# Reading the interface between a minibinder and a DUF4258 protein

Target, a DUF4258 domain-containing protein from Thermaceae: MKKLRRLEDLLPHLKEGRYRLGPHVAKHMLQEGFTELDVLKALEWGRELAIYPEDGRMLVLGYMVFPPRLRLPLHVVLDYTPPRRVDIVTAFIPKEPHRVYSRSRLAALLRFDGALEEVRWSLKEARARYALD

Starting minibinder, 73 residues: MKKIRLIGWILIKREAQRKGDKKFAKKADKKIEASKAADPELKELYEAIMKANMSDEDLEELRAKEVEKVLSQ

Folding the sequences together gives this model.
Amino acid sequence: MKKLRRLEDLLPHLKEGRYRLGPHVAKHMLQEGFTELDVLKALEWGRELAIYPEDGRMLVLGYMVFPPRLRLPLHVVLDYTPPRRVDIVTAFIPKEPHRVYSRSRLAALLRFDGALEEVRWSLKEARARYALD
Amino acid sequence: MKKIRLIGWILIKREAQRKGDKKFAKKADKKIEASKAADPELKELYEAIMKANMSDEDLEELRAKEVEKVLSQ
């Protein structure tokens, strides 16, 4: 069993650049045209839709915010097993903002989403890019 | 949606370039070039963005205006 964590426990890591973007996120950014900053903003005020303790993952609903009041939904899957960072496994624009996936459905979604893009972001590079204090 | 994505890809390319991530920048550029090739309106938008030397902040504002147009339809 993985150590259970909640989104608010992860936000300090995200704000301080202690995160990695997985290849699925990079793929969706290229397919859908949202940015890494869009993902980080969505997580900052995001809401846990589901937690998968056995895998150490969570599904977050957040919104890409366009001033002053426009926003588009984003589903973000986090891996919180690293003790001092957050791995952002995937992010995408959902058709149904509040849809929750079973554990097996989520695993299948991640497999089929898995055209491997070797985009690896060091924590240093992430921190340098985002002064999100 | 096509204009929103184009602006997003420009922002993605710029960030990748700043990080020195040449592979990711090239992938974003491929999306930009395909978009321009497929749609003259998108080519015009791209050229206007470059001619105006729009900053990332300008592009975020432009993208928000395009989102507003889509949502008001």

The site had two parts. Binder helices 1 and 2 lay against target A26 through E36, which included the hydrophobic M29 and L30. Binder helix 4 met target D38, F66 and L70.

All structures, and all judgments of whether binding rose, fell or held, came from computation rather than measurement. Each round made replacements in the baseline, the best binder up to then, and was compared with it.

## The surfaces facing target M29, L30 and F66

Round 1 changed F to H at position 24, A to K at position 28 and A to P at position 64. In binder helix 2, F24 had covered target A26, M29 and L30, while A28 grazed L30. In helix 4, A64 had rested on target F66. Predicted binding was greatly reduced, and the variant could not be placed reliably. A more polar ring or a helix-breaking proline could have been responsible, but the effects were not separated.

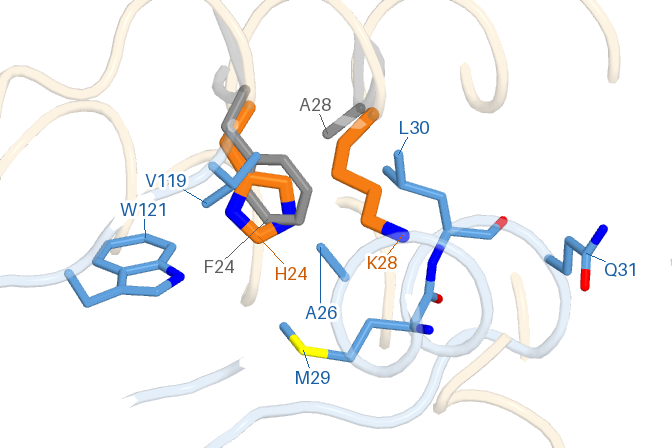
F to H at position 24 and A to K at position 28 on the earlier pose, with old side chains gray, new ones orange, and target residues including A26, M29 and L30 blue. Each close-up shows one of several predicted models, with close polar atoms joined by dashes; the discussion ignores those that don't recur across predictions.

Round 2 changed I to M at position 12, in helix 1, where isoleucine had touched target M29 and T35. Predicted affinity fell. Methionine kept M29 but exchanged T35 for target G33, suggesting that the compact, branched isoleucine fitted better than a flexible chain.

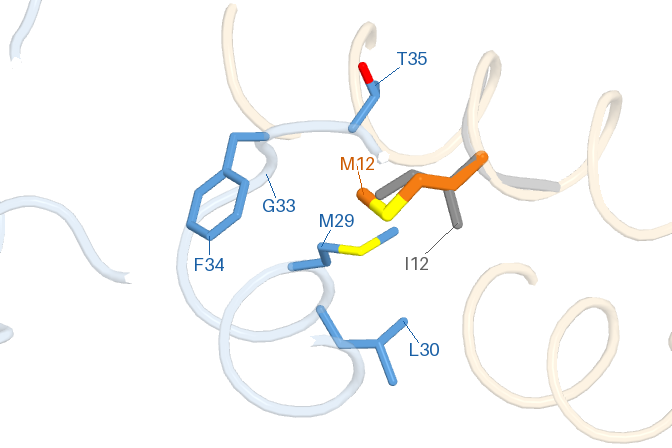
I to M at position 12, beside target M29, G33 and T35.

Round 3 combined D to L at position 21, a loop site without lasting target contact, with A to H at position 64, against target F66. The predicted loss was large, leaving no dependable model of the complex. Histidine may have crowded F66, although removing the loop aspartate could also have disturbed the fold.

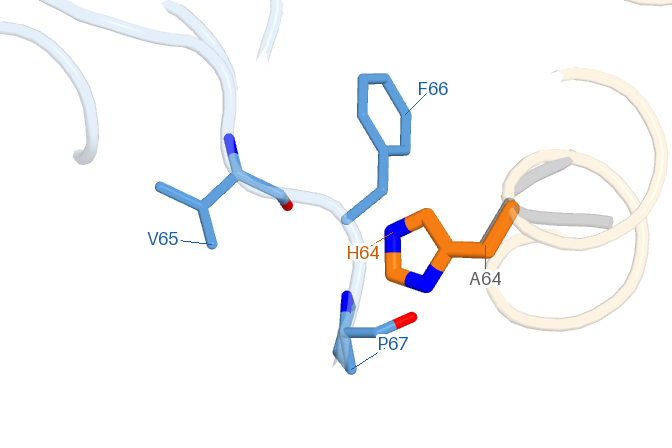
A to H at position 64 on the earlier pose, near target V65, F66 and P67.

Round 4 changed K to N at position 19, F to V at position 24 and K to H at position 27. Binder K19, in helix 1, had formed a salt bridge with target E36, while F24 and K27 shared the patch around target L30. Predicted affinity fell sharply, and the binding arrangement became uncertain. Losing the charge pair, the aromatic cover or both was a plausible cause.

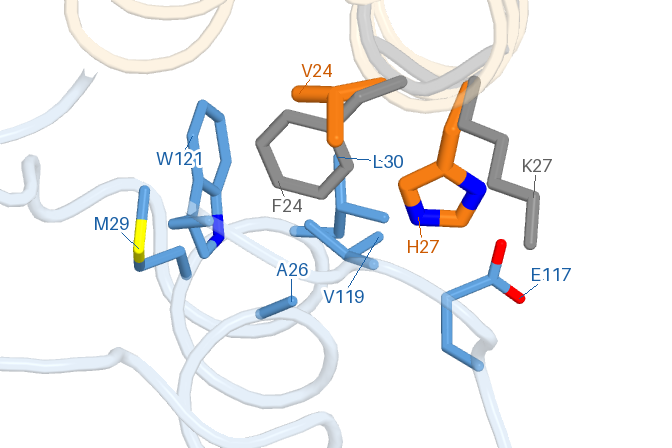
F to V at position 24 and K to H at position 27 on the earlier pose, facing target A26, M29 and L30.

## The rim of the interface and the approach to target F66

Round 5 changed Q to E at position 17, R to A at position 18 and K to E at position 23. None of these residues in helices 1 and 2 had consistently touched the target. Predicted binding was improved, and all three replacements entered the baseline.

The new residues made no lasting contact either. Elsewhere, binder I12 reached target F34, binder E15 gained packing and a backbone hydrogen bond at target E36, and binder E60 no longer sat near the like-charged target D38. The benefit was probably indirect.

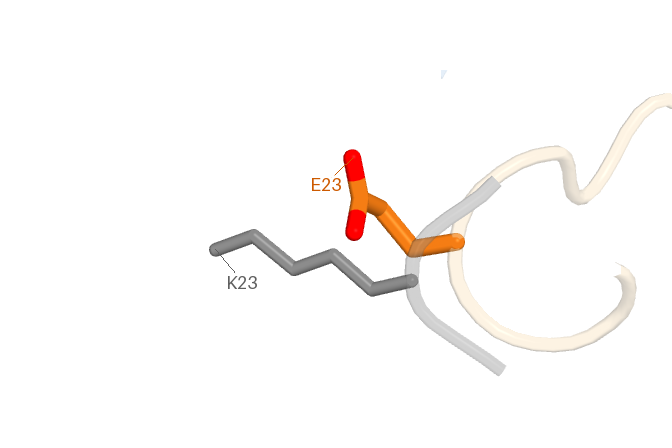
K to E at position 23, with no target residue near enough to draw.

Round 6 changed A to G at position 64, removing the methyl group beside target F66. The modelled interface improved, and glycine was kept. It only brushed target F66, P67 and L70. Glycine usually destabilizes a helix, but here its small size may have let helix 4 settle more favorably.

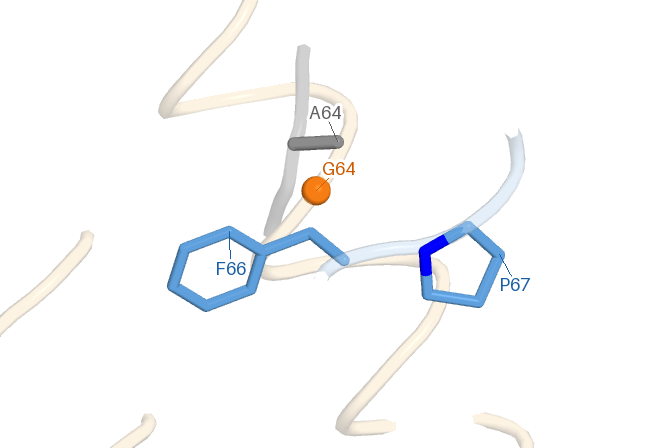
A to G at position 64, next to target F66 and P67.

## Around target E36 and D38

Round 7 changed A to W at position 18, K to Y at position 19 and F to W at position 24. Binder A18 had skimmed target R127. K19 had paired with target E36, hydrogen-bonded to the W121 backbone and touched L123, while binder F24 met target A26, M29, L30 and R120. The modelled interface deteriorated badly, with no trustworthy placement. Added bulk or the missing positive charge might explain this.

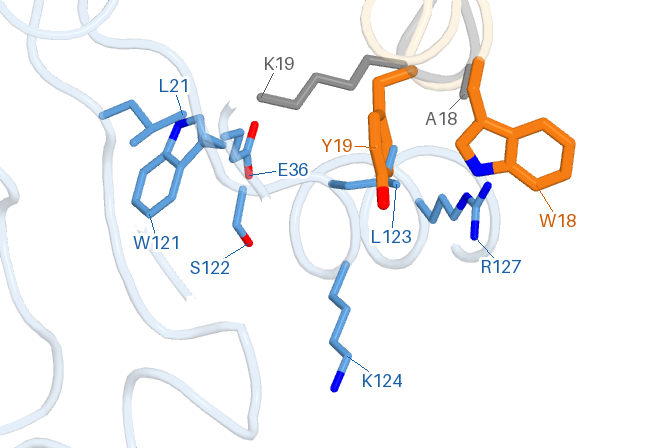
K to Y at position 19 and A to W at position 18 on the earlier pose, near target E36, W121, L123 and R127.

Round 8 changed G to Q at position 8 and E to S at position 15, both in helix 1. G8 had lightly contacted target G33 and T35. E15 had lain against target T35 and E36, hydrogen-bonding to the backbone of E36 and L37 despite the nearby negative charge. A large predicted loss followed, and new contacts could not be assigned. Glutamine may have lacked room, or serine may have been too short to reach the backbone.

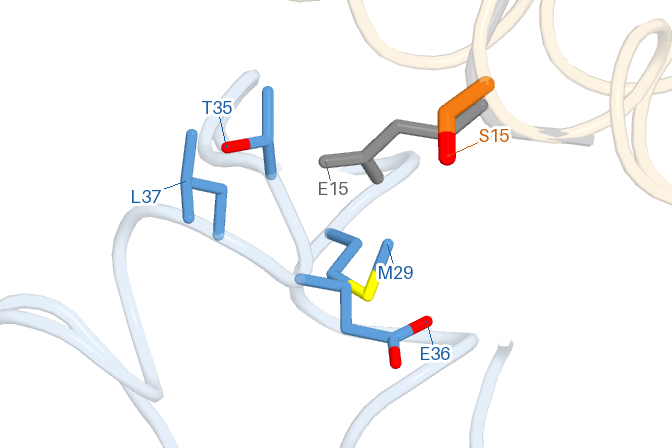
E to S at position 15 on the earlier pose, beside target T35, E36 and L37.

Round 9 altered the same backbone-binding glutamate alone, with E to N at position 15. Predicted binding was reduced. Asparagine hydrogen-bonded to target E36, but the binder shifted: its W9 reached target G33 and its E60 lost a salt bridge to target K41. Target E36 and L37 begin a helix, where exposed backbone NH groups favor a carboxylate, so a shorter, neutral side chain probably served less well.

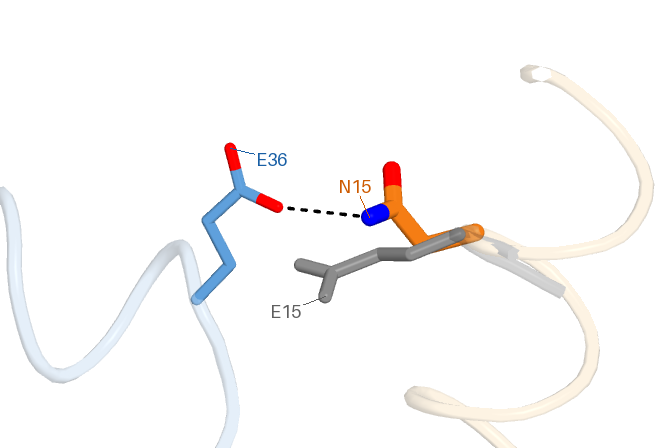
E to N at position 15, with target E36.

Round 10 changed R to V at position 63, in helix 4. Arginine had formed a salt bridge with target D38 and leaned on F66. Predicted affinity fell steeply, and no reliable complex emerged. Valine presumably lacked both the charge and the reach for this double role.

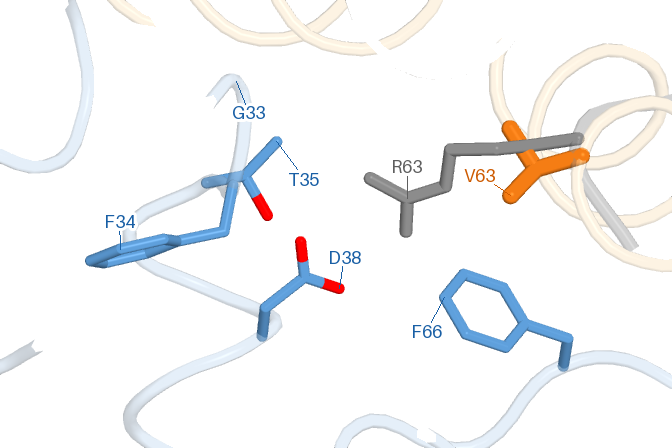
R to V at position 63 on the earlier pose, near target D38 and F66.

## The hydrophobic patches and the acidic stretch

Round 11 changed F to N at position 24, where the ring had contacted target A26, M29, L30 and R120. This was expected to reduce affinity greatly, and the binder's placement became unclear. As a single replacement, it showed that this position mattered in itself, probably because a small polar amide cannot cover a hydrophobic patch.

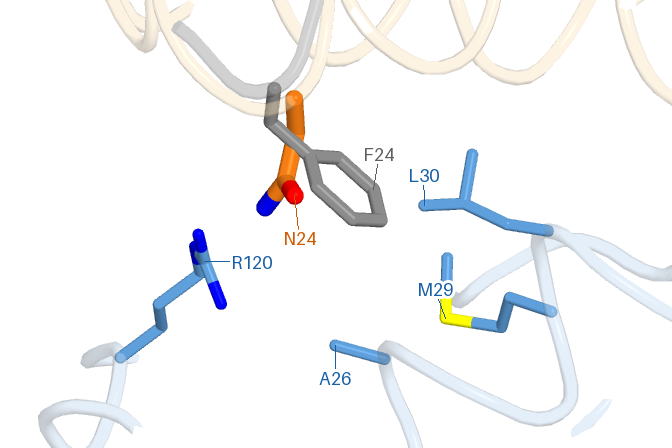
F to N at position 24 on the earlier pose, facing target A26, M29, L30 and R120.

Round 12 changed E to R at position 15, reversing the charge that sat against the backbone of target E36 and L37. Predicted binding was strongly reduced. Arginine formed a salt bridge with E36, but the backbone bonds disappeared and the binder moved. Its I12 left target F34, and its E60 lost target K41 and approached D38. The backbone bonds apparently mattered more than pairing opposite charges.

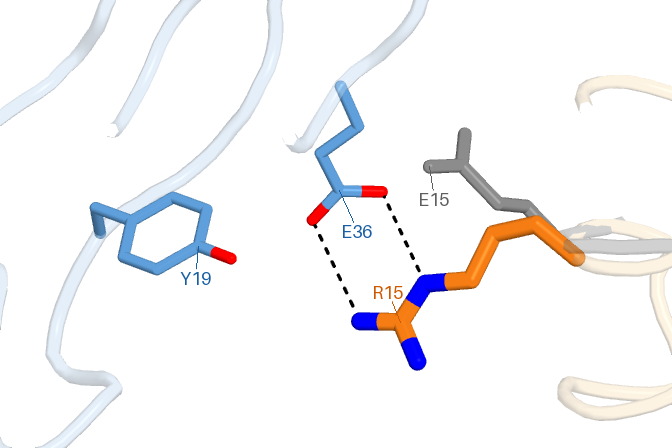
E to R at position 15, with target Y19 and E36.

Round 13 changed V to L at position 67, in helix 4, where valine had touched target F66, L70 and L72. Predicted affinity rose, and leucine joined the baseline. Its partners were the same, so the contacts alone did not explain the gain. Leucine may have filled the space better or stabilized the helix.

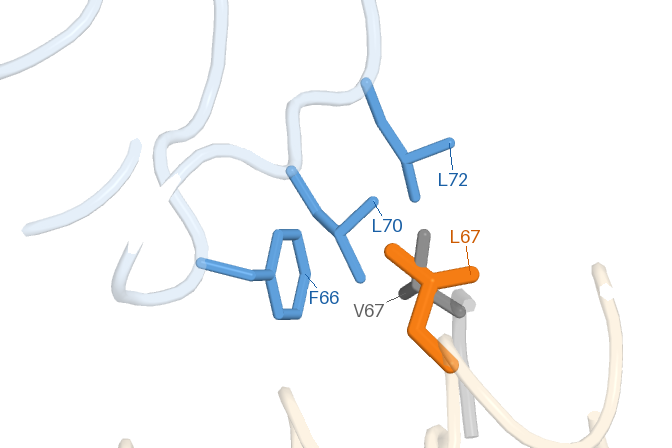
V to L at position 67, among target F66, L70 and L72.

Round 14 changed K to E at position 19. Lysine had engaged target E36, the W121 backbone, L123 and A126. The result was a large predicted loss without a credible binding geometry. Turning the attraction to E36 into repulsion was the likely cause.

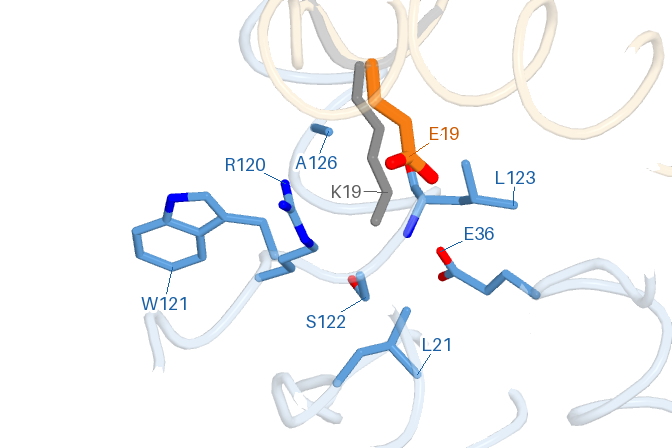
K to E at position 19 on the earlier pose, near target E36, W121, L123 and A126.

## Outlying positions and the contacts at target L30 and D38

Round 15 changed D to N at position 29, a helix 2 residue with no persistent target partner. Predicted binding was essentially unchanged, and the baseline kept aspartate. Asparagine found no partner either, which probably explained the indifference.

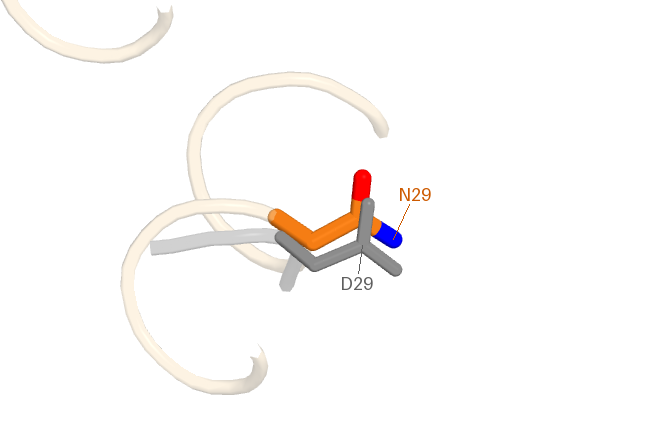
D to N at position 29, with no target residue within drawing range.

Round 16 changed W to L at position 9, in helix 1, and V to A at position 70, in helix 4. W9 had rested on target L30 and hydrogen-bonded to its backbone, whereas binder V70 had no regular contact. The pair brought a predicted gain and was carried forward.

Binder L9 still touched target L30, and A70 remained uninvolved. Binder R5 now lay against target Q31 and bonded to the backbone of L30 and Q31, while binder L11 lost target T35. The smaller leucine may have made room for R5, although neither replacement was tested alone.

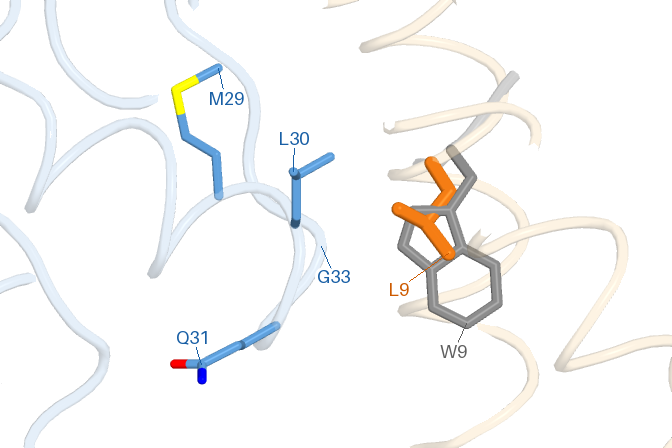
W to L at position 9, beside target M29, L30, Q31 and G33.

Round 17 changed R to L at position 63, the residue spanning target D38 and F66. The modelled interface deteriorated severely, and the binder had no well-defined position. As with valine, a hydrophobic side chain apparently could not stand in for a long, charged one.

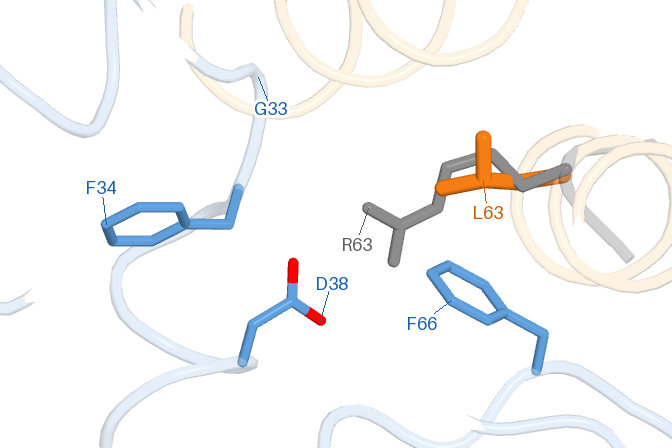
R to L at position 63 on the earlier pose, near target F34, D38 and F66.

## The whole interface

The best design came from round 16: MKKIRLIGLILIKREAEAKGDKEFAKKADKKIEASKAADPELKELYEAIMKANMSDEDLEELRGKELEKALSQ

It carried L9, E17, A18, E23, G64, L67 and A70. Its predicted binding was much improved over the start, and its interface was modelled with confidence.

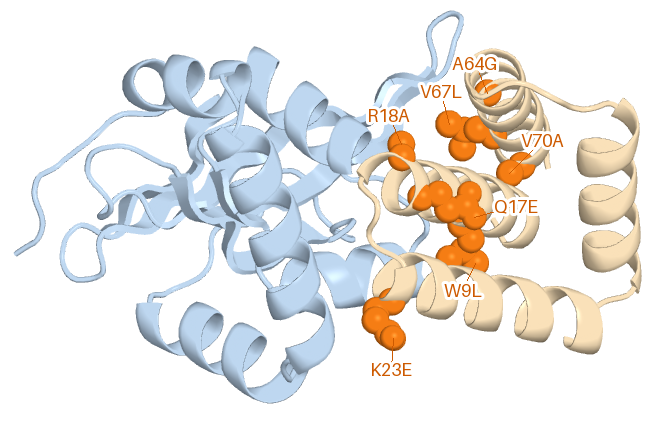
The final complex, with the target pale blue, the binder pale orange and side chains that differ from the start as orange spheres.

The predictions favored hydrophobic cover on both parts of the site: binder F24 and the branched I12 around target M29, and binder L67 against target F66, L70 and L72. Glycine was preferred at position 64. Leucine at position 9, with R5 reaching the target backbone, was supported only as part of a paired change.

They also favored precisely placed charges: binder E15 at the backbone of target E36 and L37, binder K19 opposite target E36, and binder R63 across target D38 and F66. They argued against reversing the charge at 15 or 19, asparagine at 15 or 24, methionine at 12, and shorter hydrophobic side chains at 63.